Fitting a minibinder to the Ig-like domain of LRRN1

An exposed beta strand poses a mixed chemical problem: its backbone offers hydrogen bonds, while the side chains around it present both nonpolar patches and charges that are costly to take out of water. Such a site lies on the target here, the Ig-like C2-type domain of human leucine-rich repeat neuronal protein 1 (LRRN1). All structures and outcomes below are predictions, with no experimental affinity data behind them.

Target sequence: PMISHDSFPNRLNVDIGTTVFLDCRAMAEPEPEIYWVTPIGNKITVETLSDKYKLSSEGTLEISNIQIEDSGRYTCVAQNVQGADTRVATIK

Starting binder, 91 residues: SNNMIVRIKVKDLKTGKTYSFSFTIDDLKEDSEVFYEFIEIQLGIPESKRKKAKKIMDYYFEKALKAIEKGDDKELEKIYEEMSKKVNKLQ

Predicted starting complex, target first:
Amino acid sequence: PMISHDSFPNRLNVDIGTTVFLDCRAMAEPEPEIYWVTPIGNKITVETLSDKYKLSSEGTLEISNIQIEDSGRYTCVAQNVQGADTRVATIK
Amino acid sequence: SNNMIVRIKVKDLKTGKTYSFSFTIDDLKEDSEVFYEFIEIQLGIPESKRKKAKKIMDYYFEKALKAIEKGDDKELEKIYEEMSKKVNKLQ
């Protein structure tokens, strides 16, 4: 898989209490599965039920009500049977 | 200020799967640890060997950076082959 770089910059300064969107569009044959890993190691998929995190089928991670403990490195993984590509986005 | 997207890759020789890290050059040094941990998990590298795996990948990532700066694609492919071979021995 190949993750495109048409998303926001890899390093974001965000205001507490806002909602943030992290893009991760990927191209692959077969079509890739996309998930995110939070700074503390939680895996977020399109099936994840959470008030805090929501992942779209296009790979965009929505993070609601940003707090200081939400800062850190978020890792996007786009994978299929051929392998995977990874990308890091950092919230400060 | 280099906006070019580059990929550094490691192949799991047991499965044939290729794992890569997509980045801008400015971010490589700061974010590579995330990729090292991902590779260690995907290849099933034992905890006792992960420090060695990180040292191997760290060495080859530095060589890859230099090859990318020179535009030396042949050297870069050689670096990926050598890194993959050494990391896979730790499985």
């Amino acid at each position: 898989p190949m993750i495109s770089h048409d998303s926001f910059p890899n390093r974001l300064n965000v205001d507490i209490g806002t909602t943030v969107f992290l893009d991760c569009r990927a191209m692959a044959e077969p079509e890739p599965e996309i998930y995110w890993v939070t700074p503390i190691g939680n895996k977020i998929t399109v099936e994840t039920l959470s008030d805090k995190y929501k992942l779209s089928s296009e790979g965009t991670l929505e993070i609601s009500n940003i707090q200081i403990e939400d800062s850190g490195r978020y890792t996007c993984v786009a994978q299929n049977v051929q392998g995977a590509d990874t990308r890091v986005a950092t919230i400060k | 200020s280099n906006n070019m997207i580059v990929r550094i890759k490691v192949k799991d020789l047991k499965t044939g799967k290729t794992y890569s890290f997509s980045f801008t050059i400015d971010d490589l040094k700061e974010d590579s640890e995330v990729f090292y941990e991902f590779i260690e998990i995907q290849l099933g590298i034992p905890e006792s060997k992960r420090k060695k795996a990180k040292k191997i990948m760290d060495y080859y990532f530095e060589k890859a950076l230099k090859a990318i700066e020179k535009g030396d694609d042949k050297e870069l492919e050689k670096i990926y082959e050598e890194m993959s071979k050494k990391v896979n021995k730790l499985q």

The binder's second strand pairs with the target backbone at Gln82, Ala84 and Thr86. Its first helix brings acidic residues to target Arg11 and Arg73, and nonpolar ones to Thr75, Val77 and Val88. Each candidate is made from the incumbent, the best design so far, and compared with it.

The first candidate carries Phe23Gly, which removes a second-strand ring that has no lasting contact with the target. It ranks far higher and becomes the incumbent. Gly23 only grazes target His5, but binder Ser22 now hydrogen-bonds to that histidine and binder Tyr19 reaches target Gly83, while binder Glu30 loses its salt bridge to Arg11. Removing the ring may let the strand settle more closely against the target.

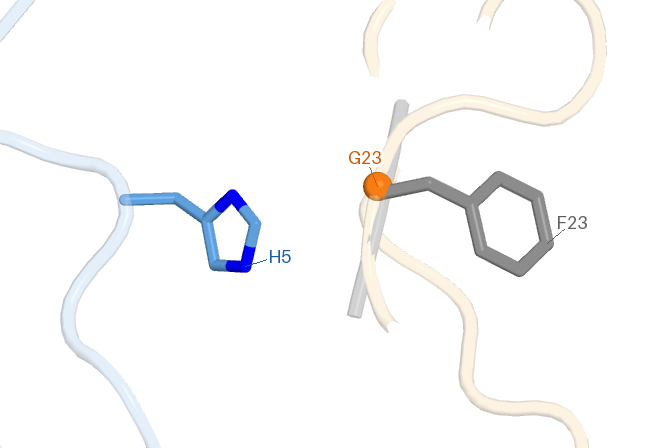
Phe23Gly beside target His5, with the old side chain in gray, the new residue in orange and the target in blue. Each close-up shows one of several predicted models, with close polar atoms joined by dashes; some don't hold up in repeat predictions, and the text doesn't count them.

Asp27Glu lengthens a first-helix side chain that hydrogen-bonds to target Asn10 and forms a salt bridge with Arg11. The rank is about the same, and Asp27 stays. The glutamate pairs with target Arg87 instead, while Arg11 gains binder Glu30 and loses binder Asp31. These exchanges plausibly cancel out.

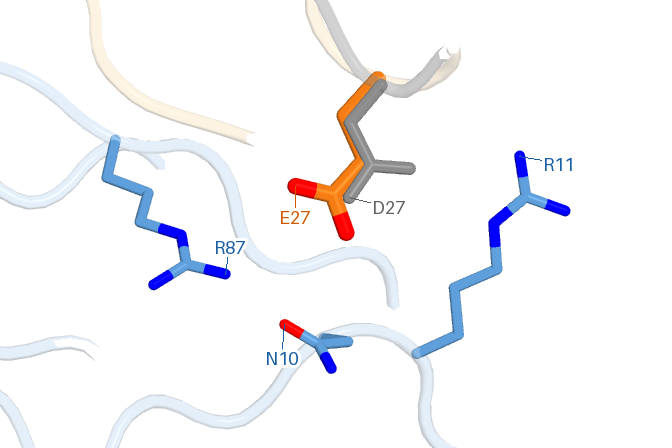
Asp27Glu with target Asn10, Arg11 and Arg87.

One turn along the helix, Asp31Pro replaces an acid that bridges target Arg11 and Arg73 and rests against Val88. This candidate underperforms in silico. Proline makes only marginal contact with Arg73, and the binder shifts on the target. The lost charge is a likely cause, perhaps compounded by proline's distortion of the helix.

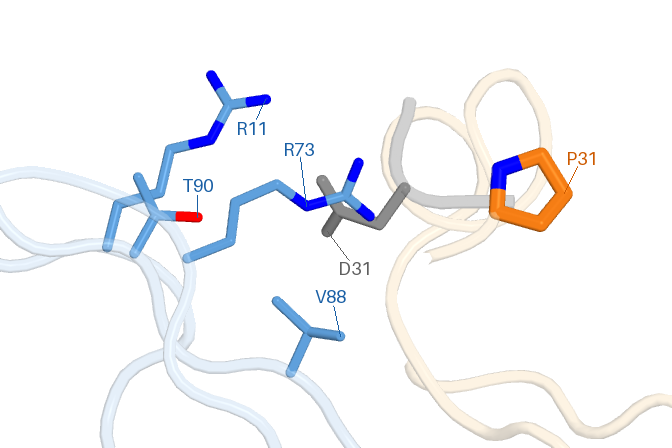
Asp31Pro among target Arg11, Arg73, Val88 and Thr90.

Phe21Tyr adds a hydroxyl to a second-strand ring that lies against target Thr86 and Val88. By the model, the variant is less likely to bind. Tyrosine merely brushes those residues and Asp85, suggesting that a polar group is poorly accommodated here.

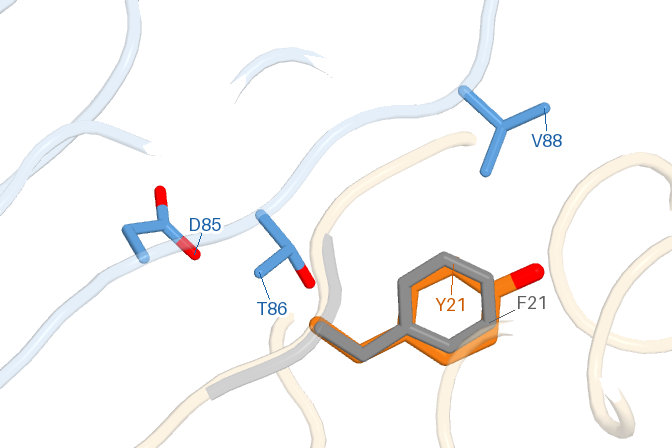
Phe21Tyr with target Asp85, Thr86 and Val88.

Asp31Trp puts a large aromatic group in place of the acid between target Arg11 and Arg73. It ranks far worse. Tryptophan still touches Arg73 and Val88 but forms neither salt bridge, and binder Ser22 parts from target His5. Nonpolar contact apparently cannot replace charge pairing at this position.

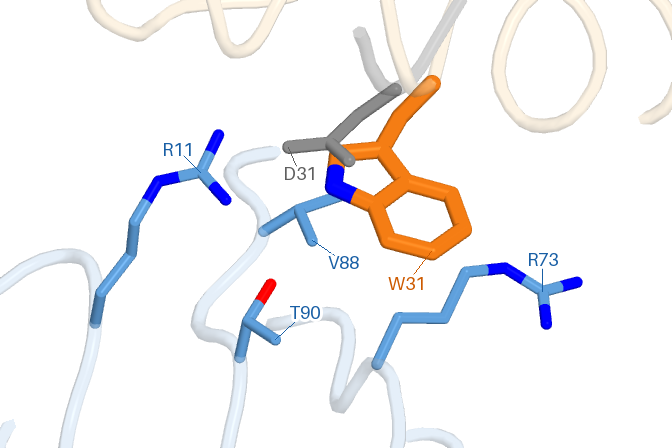
Asp31Trp among target Arg11, Arg73, Val88 and Thr90.

In the second strand, Tyr19Asp exchanges the ring covering target Gly83 and Ala84 for a short carboxylate. The substitution is expected to hurt badly. No reliable bound arrangement emerges, so new contacts cannot be assigned. A reasonable inference is that this flat stretch of target suits a ring better than a charge that must shed water.

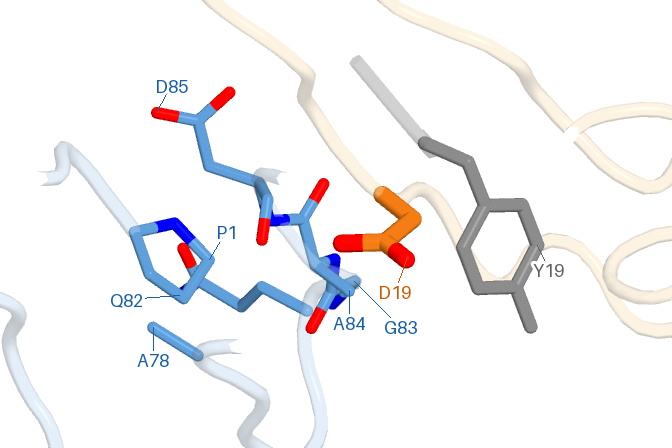
Tyr19Asp, laid onto the incumbent's pose, near target Gln82, Gly83, Ala84 and Asp85.

Glu33Asp/Tyr80Glu alters the first and third helices, at positions where neither original residue holds a steady target contact. The pair outperforms the incumbent in silico, and both substitutions are carried forward. Asp33 forms a salt bridge with target Arg73, which gives up some contact with binder Glu30 and Asp31, while Glu80 still has no regular partner on the target. The new bridge could explain the gain, but the two effects cannot be separated.

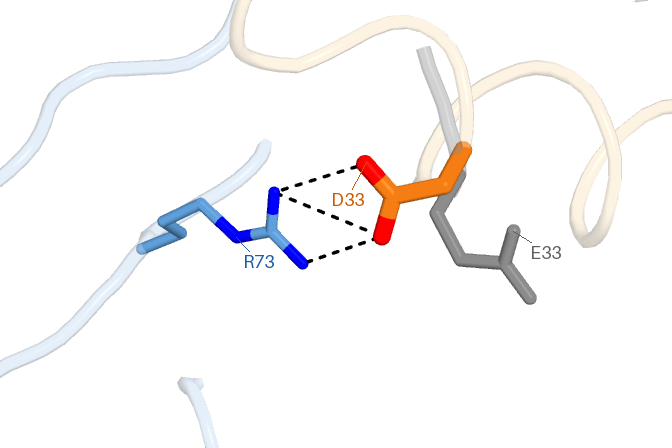
Glu33Asp, from Glu33Asp/Tyr80Glu, with target Arg73.

Lys17Leu removes the charge from a second-strand residue lying against target Gln82 and Gly83. The ranking hardly moves, so lysine is retained. Leucine touches the same residues, although binder Tyr19 loses Gly83. The contact seems not to depend on a positive charge.

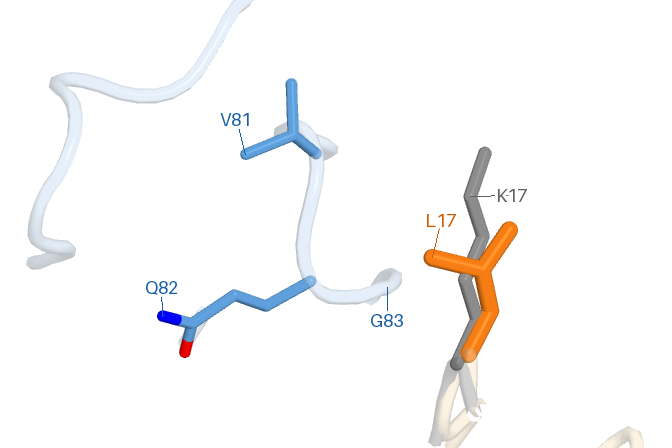
Lys17Leu beside target Val81, Gln82 and Gly83.

Phe21His/Asp31Trp changes both the ring over target Thr86 and Val88 and the acid that pairs with Arg11 and Arg73. The candidate ranks far lower. His21 hydrogen-bonds to Thr86, but Trp31 scarcely reaches Arg73, and binder Asp33 also loses its salt bridge. Since Asp31Trp ranks far lower alone, it may account for much of the decline, leaving the histidine's share uncertain.

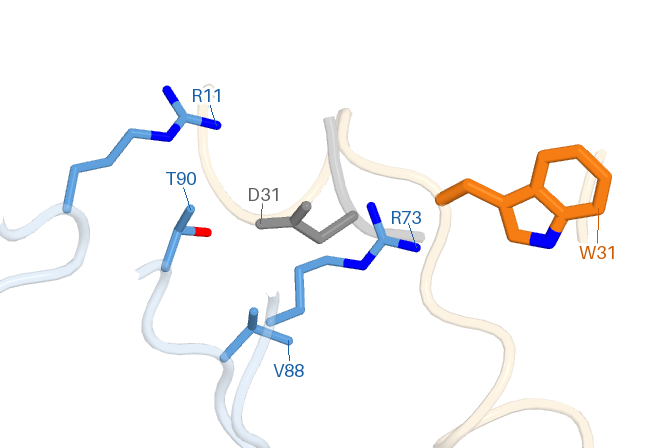
Asp31Trp, from Phe21His/Asp31Trp, with target Arg11, Arg73, Val88 and Thr90.

Ile5Val/Tyr19Phe trims a loop residue that touches target His5 and removes the hydroxyl from the ring over Gly83 and Ala84. The result is roughly a tie, and neither substitution is kept. Both new residues preserve the old contacts. Taken with Tyr19Asp, this suggests that the ring is the useful part of Tyr19.

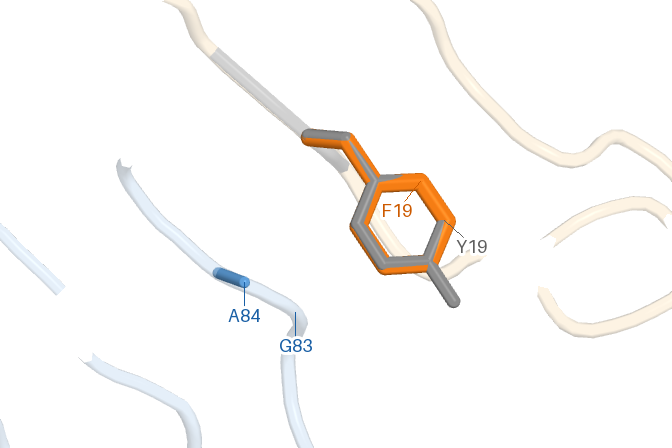
Tyr19Phe, from Ile5Val/Tyr19Phe, over target Gly83 and Ala84.

Asp27Leu places a hydrocarbon where the first helix makes polar contacts with target Asn10 and Arg11. It is expected neither to help nor to hurt, and the incumbent stands. Leucine leans on Asn10 without the hydrogen bond or salt bridge, so these bonds appear dispensable, as Asp27Glu also implies.

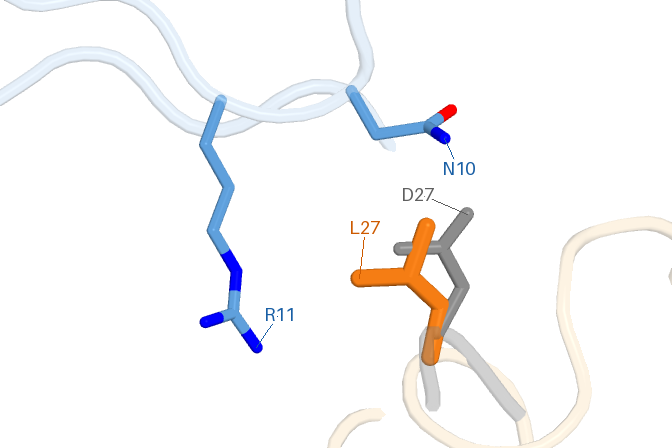
Asp27Leu beside target Asn10 and Arg11.

Lys17Gln offers a neutral amide in place of the lysine against target Gln82 and Gly83. It ranks about level with the incumbent and is set aside. Glutamine keeps both contacts and adds a hydrogen bond to the backbone of target Val81. That bond may do little more than replace one with water.

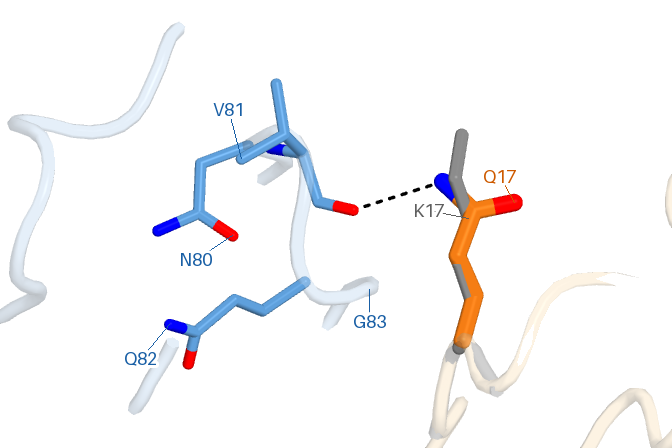
Lys17Gln with target Asn80, Val81, Gln82 and Gly83.

Ser22His enlarges a second-strand residue that hydrogen-bonds to target Asp85 and the backbone of Thr86. The model makes this variant much less likely to bind. The backbone pairing survives and histidine touches target Ile3, but the bonds made by the serine hydroxyl disappear. A small hydroxyl probably fits this spot in a way that an imidazole cannot.

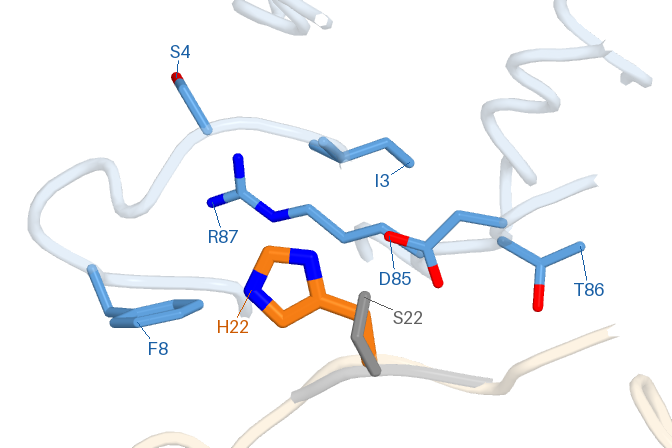
Ser22His near target Ile3, Asp85, Thr86 and Arg87.

Val6His introduces a polar ring at a first-strand position with no persistent target contact. The candidate ranks higher and becomes the incumbent. Histidine makes no persistent target contact either, so the contacts do not explain the gain.

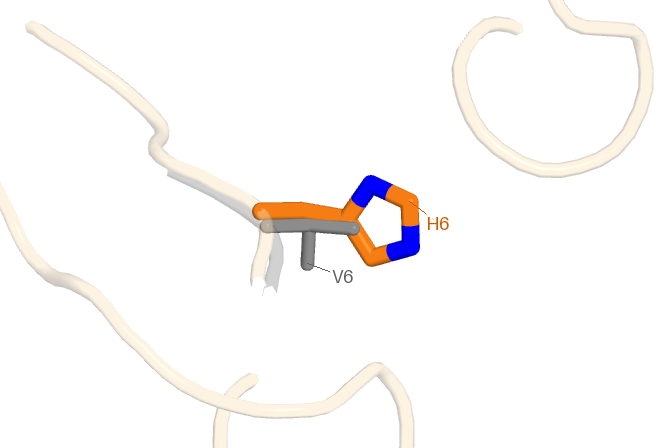
Val6His, with no target residue close enough to be drawn.

Phe21Ile/Asp27Glu replaces the ring against target Thr86 and Val88 and lengthens the acid that meets Asn10 and Arg11. The rank is essentially unchanged, and the pair is not adopted. Ile21 only skims target Asp85 and Thr86, while Glu27 keeps the bond to Asn10 and pairs with Arg87. Unless the two effects offset each other, position 21 seems to tolerate a smaller nonpolar residue.

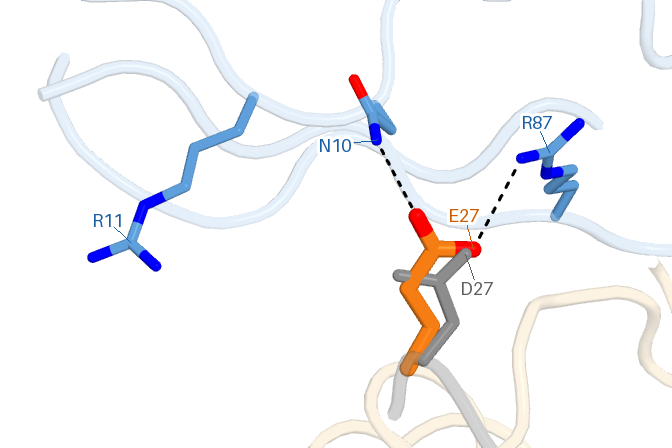
Asp27Glu, from Phe21Ile/Asp27Glu, with target Asn10, Arg11 and Arg87.

Phe21Leu alone swaps the same ring on target Thr86 and Val88 for an aliphatic side chain. It performs much like the incumbent in silico, so phenylalanine remains. Leucine makes only glancing contact with target Asp85, Thr86 and Val88, as tyrosine does. Because tyrosine ranks worse and leucine does not, nonpolar character probably matters more here than close packing.

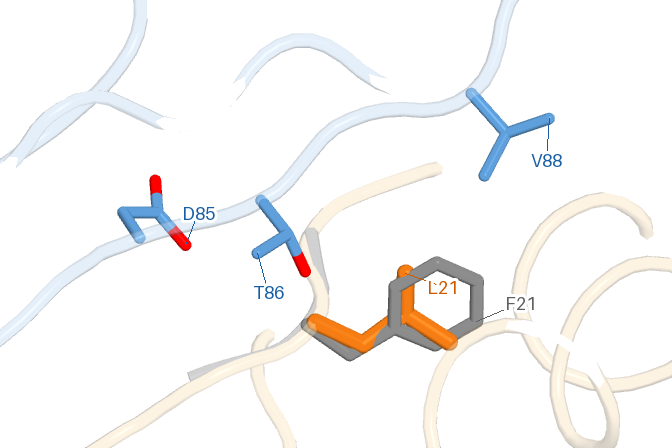
Phe21Leu with target Asp85, Thr86 and Val88.

The best design overall carries Val6His/Phe23Gly/Glu33Asp/Tyr80Glu. It ranks far higher than the start, and its interface is predicted with confidence.

Final binder: SNNMIHRIKVKDLKTGKTYSFSGTIDDLKEDSDVFYEFIEIQLGIPESKRKKAKKIMDYYFEKALKAIEKGDDKELEKIEEEMSKKVNKLQ

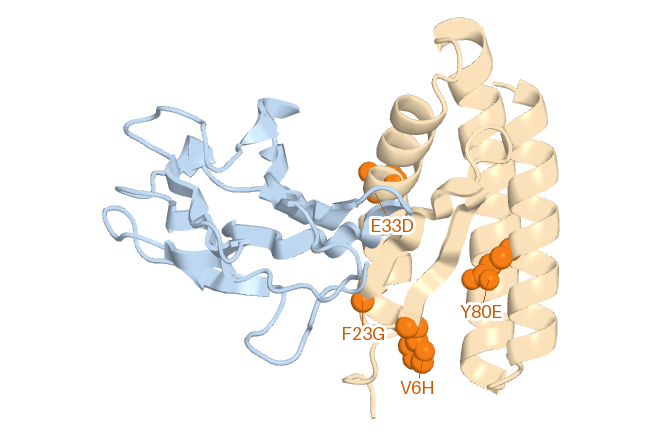
The final complex, with the target in pale blue, the binder in pale orange and side chains that differ from the start as orange spheres.

Against this target, the predictions favor a strand that pairs through binder positions 18, 20 and 22 with target Gln82, Ala84 and Thr86. Along that strand they prefer an aromatic ring at 19, a nonpolar side chain at 21, serine at 22 and glycine over phenylalanine at 23. On the first helix, they favor aspartate at 31 to meet target Arg11 and Arg73, with possible support from Asp33. Binder Arg7 pairs with target Asp85, and binder Val34 and Phe38 cover the target's threonine and valine patch, although no candidate tests these residues.

Binder positions 17 and 27 accept both polar and nonpolar replacements, and histidine is preferred to valine at 6 for reasons that remain unclear. The changes to avoid, by the model, are a carboxylate at 19, a polar ring at 21, a bulky replacement for the hydroxyl at 22 and loss of the acid at 31.